# A minibinder against a Mesorhizobium DUF7352 protein

## The binding surface

Let's begin with the starting design, an 89-residue helical minibinder that lay across the strands and loops of its target, a DUF7352 domain-containing protein from Mesorhizobium. The structures and binding effects described here were all computed, and none was measured.

Target: MGDKLNTIWKFKLSHEAAQSIKVPREYSFLSIGLDRDDHRCIWLMVNADAPPVQLEIIKVATGDRPVPHLGDYLGTISQDGNIWHYFTGPGHAGNTRTSFHYHTRSNG

Starting design: NLDEDLEKLIAEGVVGLSFSENSSTDEVVEKLEKLLDNFKKIMDVASKLGDKEDYDEYKKRYESWKKFKEYIKENGPSQFSKNSAKNKQ

Predicted starting complex, target first:
Amino acid sequence: MGDKLNTIWKFKLSHEAAQSIKVPREYSFLSIGLDRDDHRCIWLMVNADAPPVQLEIIKVATGDRPVPHLGDYLGTISQDGNIWHYFTGPGHAGNTRTSFHYHTRSNG
Amino acid sequence: NLDEDLEKLIAEGVVGLSFSENSSTDEVVEKLEKLLDNFKKIMDVASKLGDKEDYDEYKKRYESWKKFKEYIKENGPSQFSKNSAKNKQ
């Protein structure tokens, strides 16, 4: 397993204020932005063989009070006259998840 | 099989978690409660397995998302404008 981030995948994002996407459990964030077709997307380095996890993503508009307890800042997308700031969801530690220690059955 | 149950709970999450600025507060709170229920199920199975790493991770997510839910209950999902009154200016 190790540091087996072995490819880069694009994941399309909806326009929702909050969403959850299914991604490989071992990933590292690269970028967020628009693709060639103006779809909002996130790019992750992933271990394509890792089991999936849900990644929660929140968007926040410019000018609002900071929403408490958001995760890490991912980036900002300008689209359709709006500026949206994207974060991982509350309680998400960092925008990288790689682990040899997903869980163990041993309970010493 | 508790290990398979845990993996499935983590992988499936809450199907279709999504809401917009235009969603009602009640609709958003309902979706967040389902998310919190999912995290609690993950914590329960992780506890039975002695999987401290998953338990601690999802406990942190649970507590943080619970605070986010309370924020939404107070301010609404279009918190991107603190309240509708700001838009009257």

Residues belong to the binder unless I call them the target's. Helix 1 rested E7, I10 and A11 against the target's P51 to V53. In the following loop, L17 and F19 formed backbone-to-backbone hydrogen bonds with a target strand, at its A17, A18 and S20. Helix 3 supplied salt bridges, including D54 and E57 to target R25 and R61 to target E56. Further along, its aromatic W65, F68 and Y71 covered a patch around target P90, V67 and P68.

## The rim and the strand-pairing loop

The first mutant carried Q79→P, in helix 4. Predicted binding was about the same. Glutamine had only grazed target D64, R65 and V67, whereas proline settled against that valine. The small nonpolar contact apparently added little.

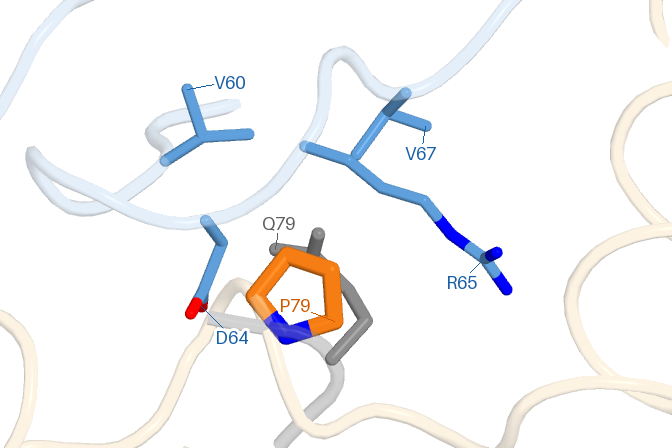
Q79→P near target D64, R65 and V67, with the old side chain gray, the new one orange and target residues blue. These views use one predicted model apiece and draw its polar contacts as dashes; the discussion ignores those that don't recur across predictions.

Next came E7→N with E53→Y, a pair expected neither to help nor to hurt. Asparagine gave up the contact with target P51, while tyrosine leaned on target H101 as glutamate had. Perhaps these contacts mattered little, or small effects cancelled.

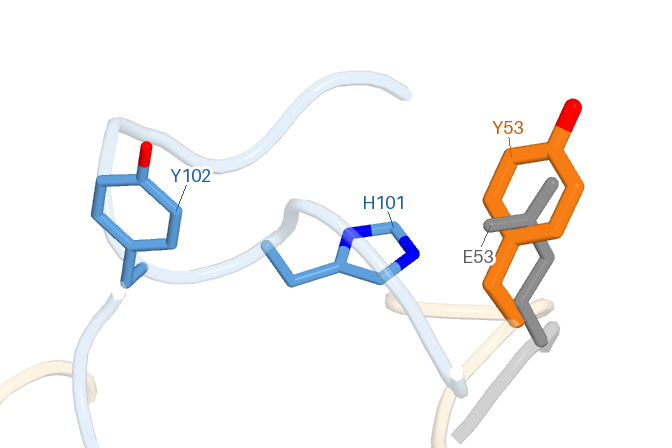
E53→Y beside target H101 and Y102.

S20→N with K67→Q also made a comparable predicted binder. Asparagine still hydrogen-bonded to target E16, and glutamine added a hydrogen bond to target H69, its existing neighbour. But salt bridges from E12 and E21 to target K22 and K59 disappeared, possibly offsetting the gain.

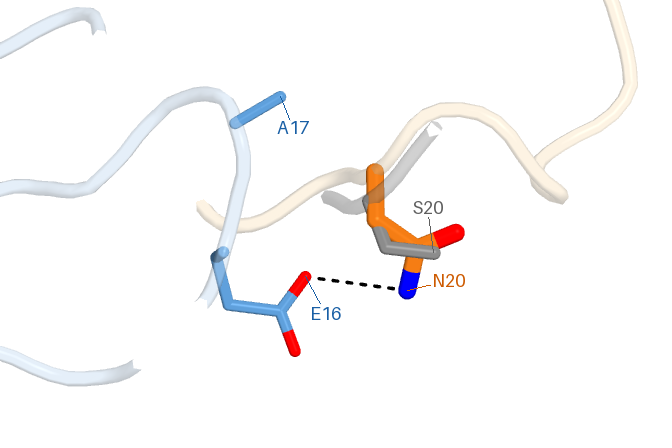
S20→N beside target E16 and A17.

Now consider F19→N with S64→V. Predicted binding was far weaker, and the binder could not be placed reliably. F19 had lain against target A17 and A18, and S64 against target P90. Polar asparagine may have supported the strand pairing poorly, and branched valine may have strained helix 3, but we cannot separate the two.

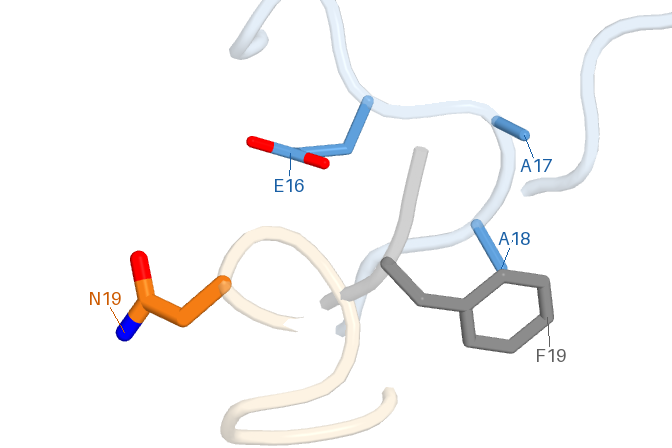
F19→N, laid onto the earlier design's pose, near target E16, A17 and A18.

F19→M alone left predicted binding essentially unchanged. Methionine kept the backbone hydrogen bonds and still lay against target A18, though no longer against target A17. A flexible hydrophobic side chain could apparently stand in for the ring. The starting design remained the best design so far.

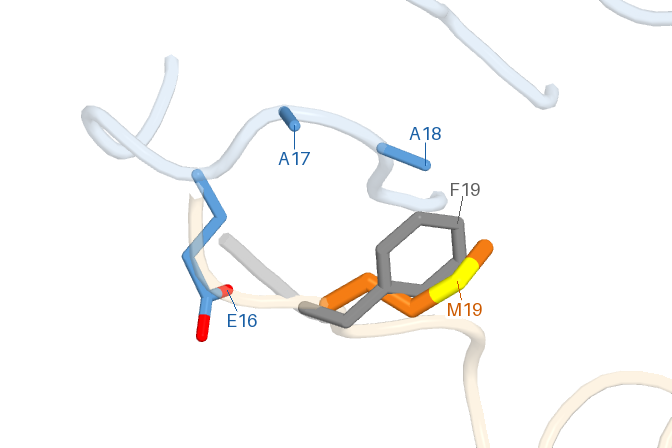
F19→M beside target E16, A17 and A18.

## The charged side of helix 3

The following mutant combined R61→K and K88→H, and it was a better predicted binder. Lysine preserved the salt bridge to target E56, and position 88 had no steady target contact before or after. Elsewhere, F68 reached target I58, and Q79 formed a backbone hydrogen bond with target A61. That suggests an improved fit, although neither edit can take the credit alone. Both were carried forward.

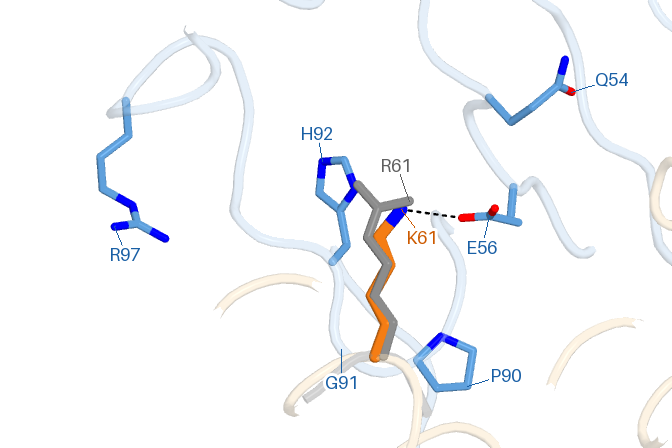
R61→K among target Q54, E56, P90 and R97.

On that new background, D3→H with E53→L was expected to make little difference. Both positions had touched the target in the starting design, but neither still did so steadily, and the replacements made no lasting contact either.

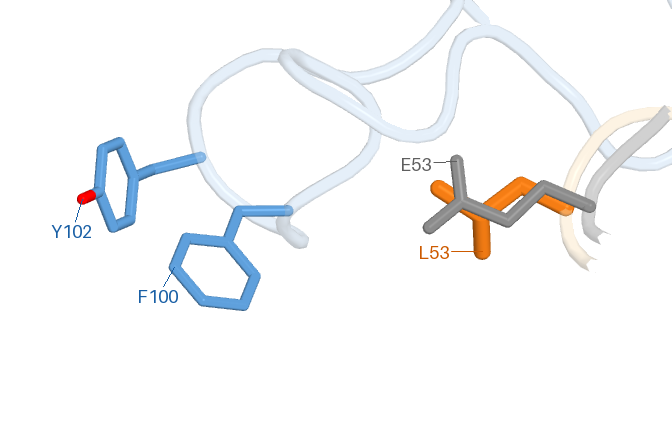
E53→L near target F100 and Y102.

## The loop along the target strand

What about F19→W? Predicted binding was stronger. Tryptophan kept the backbone bonds to target A17 and A18 and rested against the latter, while the binder shifted. E21 now met target A17, F68 met target V67, and Q79 hydrogen-bonded to the backbone of target G63. In exchange, E12 lost its salt bridge and L17 left target Q19 and E56. The larger ring may have worked by reseating the binder, since it gained no contact itself. With W19, K61 and H88, this became the best design so far.

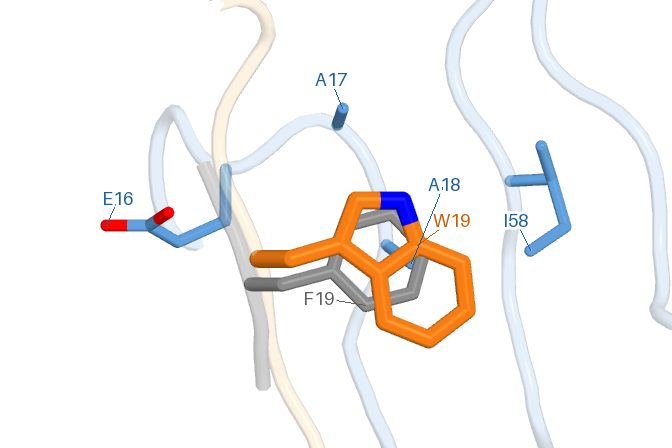
F19→W with target E16, A17, A18 and I58.

Adding L17→Y and S24→T gave a similar predicted binder. Tyrosine touched target Q19 as well as leucine's partner, target S20, while position 24 stayed out of steady contact. There seemed to be room for a ring at 17, but no clear reward.

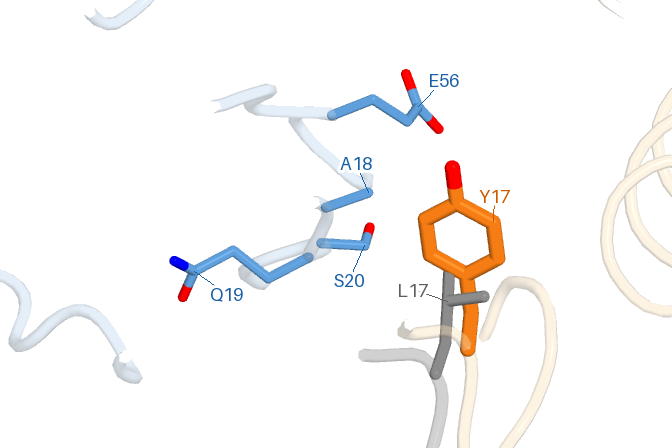
L17→Y beside target Q19, S20 and E56.

Then W19→F was paired with Y55→F, and this was expected to hurt. The backbone bonds at 19 survived, but the binder shifted again: L17 regained old contacts, while S18, S20 and E21 lost theirs with target E16 and A17. Position 55 had no steady contact either way. The result fits a preference for tryptophan at 19, though Y55→F may have contributed.

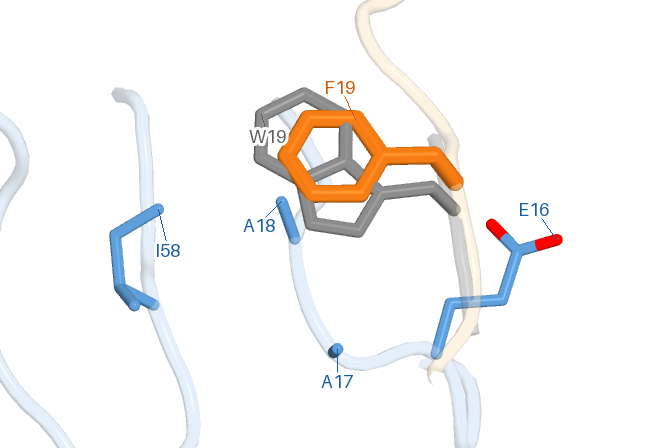
W19→F with target E16, A17, A18 and I58.

With E7→K and L17→K, the design was expected to be a far weaker binder. No dependable arrangement of the complex emerged. E7 had rested on target P51 and L17 on target S20. A charge in place of leucine might have disturbed the loop against the strand, but the charge reversal in helix 1 could also be responsible.

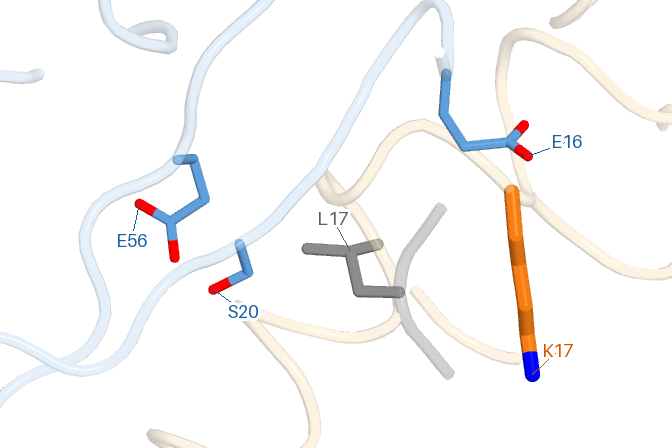
L17→K, superimposed on the earlier design's pose, near target E16, S20 and E56.

## The helices against the target's prolines

W65→S with K67→L produced a poorer predicted binder. Tryptophan had spread across target E56, G89 and P90 and hydrogen-bonded to that proline's backbone. Serine kept contact with target P90 and bonded to the backbone of target G91, and the binder shifted. Leucine touched target H69 as lysine had, so the loss of the broad ring was the likelier cause.

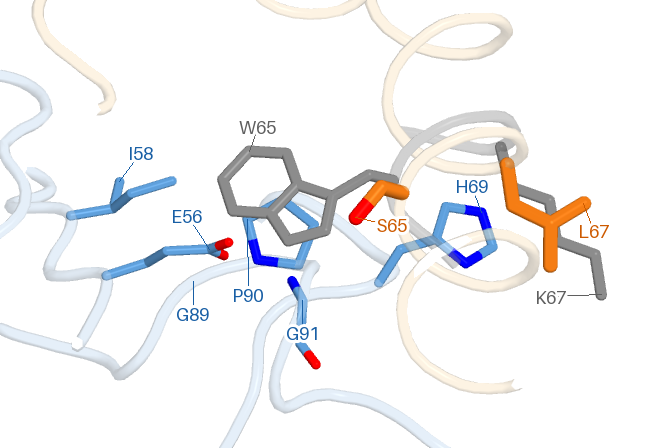
W65→S and K67→L with target E56, H69, G89, P90 and G91.

K60→R left predicted binding about level. Lysine had lain against target G91, while arginine only skimmed target G91 and A93. That contact probably carried little weight.

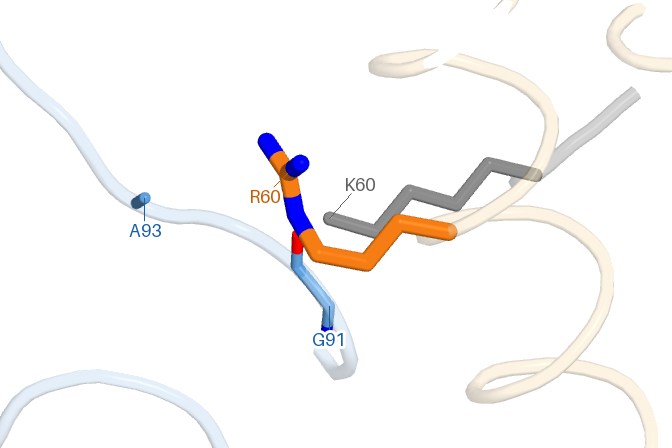
K60→R near target G91 and A93.

The pair I10→R and E53→P was likewise expected to have little effect. Arginine retained isoleucine's contact with target V53 and gained a backbone hydrogen bond to target Q54. It also brought a positive charge against target R25, which lost its salt bridge with E57. These changes may have balanced. Position 53 still had no steady partner.

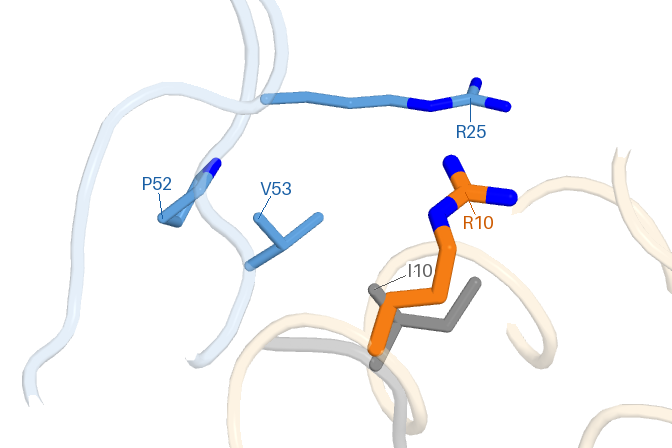
I10→R beside target R25, P52 and V53.

Compare I10→K with P77→F, for which predicted binding was weaker. Lysine behaved much like arginine, again approaching target R25 as the E57 bridge disappeared. Position 77 merely brushed the target before and after, but Y71 and Q79 lost hydrogen bonds to target R65 and G63. Since the arginine mutant was tolerated, charge repulsion alone seems insufficient; replacing the loop proline may have unsettled its neighbours.

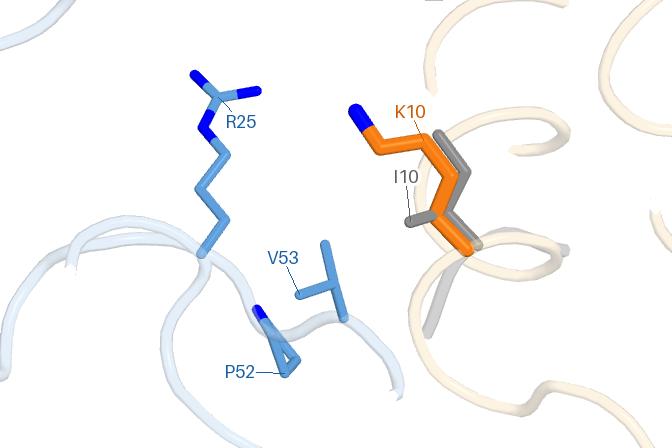
I10→K beside target R25, P52 and V53.

Another mutant joined W65→S to Y71→W and was expected to be a weaker binder. This time serine scarcely reached target P90. Tryptophan at 71 lay across target R65, V67 and P68, but lacked tyrosine's hydrogen bonds to target R65 and the backbone of target P66. Either loss could have mattered, though both mutants with serine at 65 had now fallen behind.

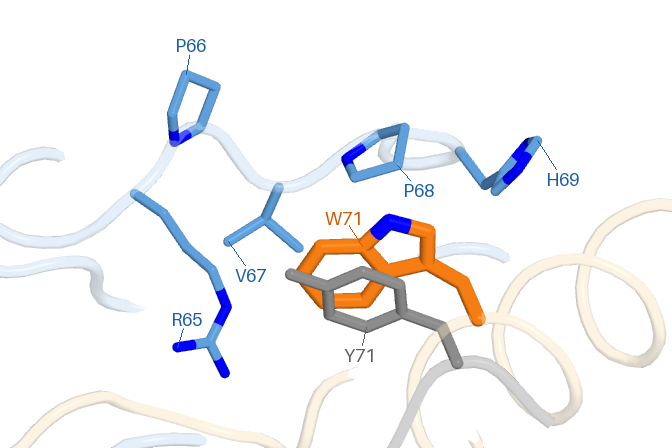
Y71→W along target R65, P66, V67 and P68.

S64→E, on its own, was expected to hurt. Glutamate touched target G91 in addition to serine's partner, target P90. Yet E21 left target A17, and Q79 lost contacts with target G63 and D64. My inference is that a longer, charged side chain here disturbed the fit elsewhere.

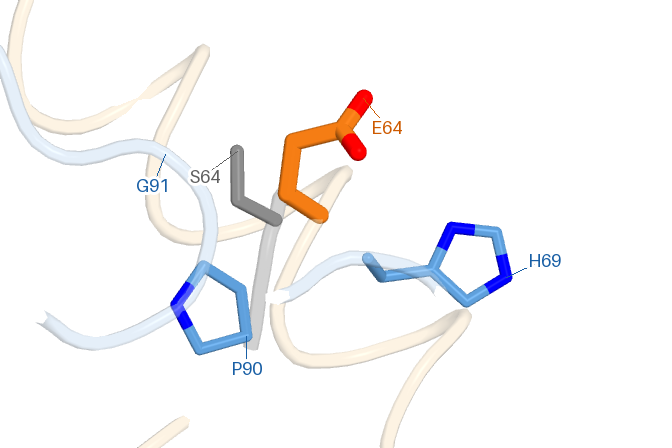
S64→E near target H69, P90 and G91.

When K67→L was tried alone, predicted binding hardly moved. Both side chains rested against target H69, suggesting that the charge was dispensable. This also points to W65→S as the damaging edit in their earlier pairing.

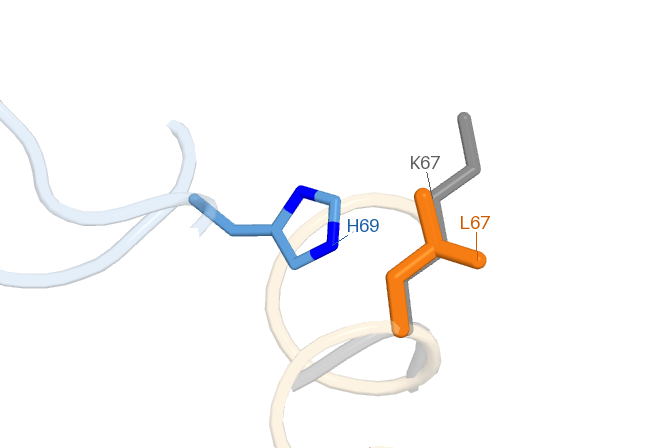
K67→L beside target H69.

A11→M with N75→D gave a far poorer predicted binder. Methionine kept alanine's contact with target P52 and its backbone bond to target Q54. Aspartate turned a glancing contact with target R65 into a salt bridge. Meanwhile, Y71 lost its hydrogen bond to that arginine, F68 left target V67 and E21 left target A17, although other contacts formed. These exchanges do not readily explain so large a drop, and neither edit was tested alone.

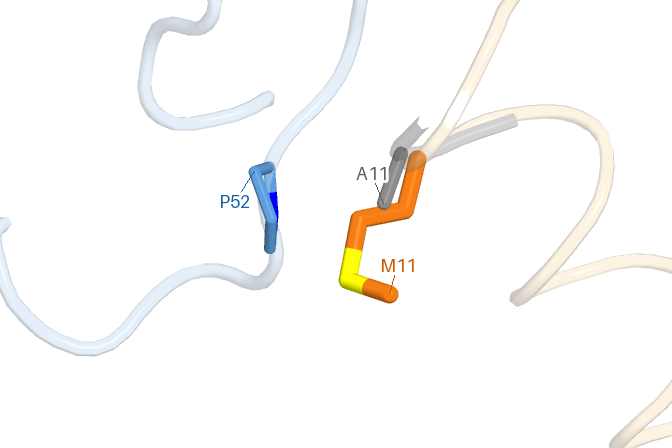
A11→M beside target P52.

## The whole interface

The best design overall carried F19→W, R61→K and K88→H, and its predicted binding was far stronger than that of the starting design.

Final design: NLDEDLEKLIAEGVVGLSWSENSSTDEVVEKLEKLLDNFKKIMDVASKLGDKEDYDEYKKKYESWKKFKEYIKENGPSQFSKNSAKNHQ

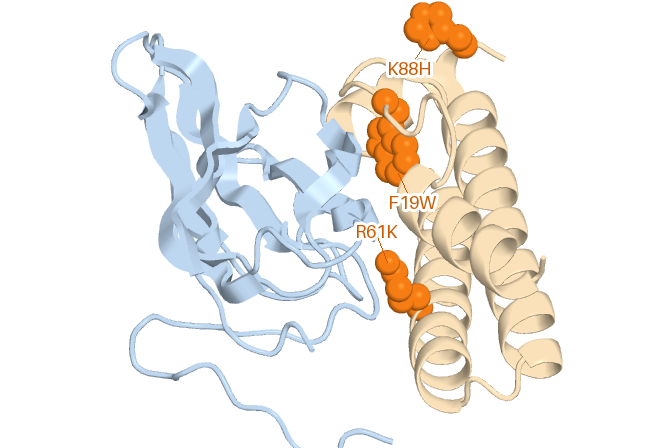
The final complex, with the target pale blue, the binder pale orange and the side chains from F19→W, R61→K and K88→H as orange spheres.

So what does this target want? The predictions favor a loop that pairs its backbone with target A17 and A18, with a large hydrophobic residue at 19. Tryptophan did best, and methionine matched phenylalanine. Position 17 accepted leucine or tyrosine.

On helix 3, they favor a small residue at 64 and tryptophan at 65, both against target P90. The best design also kept F68 against target V67, Y71 hydrogen-bonded to target R65, acidic D54 and E57 facing target R25, and K61 facing target E56, though that lysine's benefit was seen only together with H88. Positions 53, 60 and 67 were more forgiving.

The predictions argue against glutamate at 64 and serine at 65. With less certainty about which edit was responsible, they also discourage the pairs that put asparagine at 19, lysine at 17, phenylalanine at 77 or methionine at 11. Several of the poorer predicted binders gained a contact at the edited position, so judge each edit by what happens across the whole interface.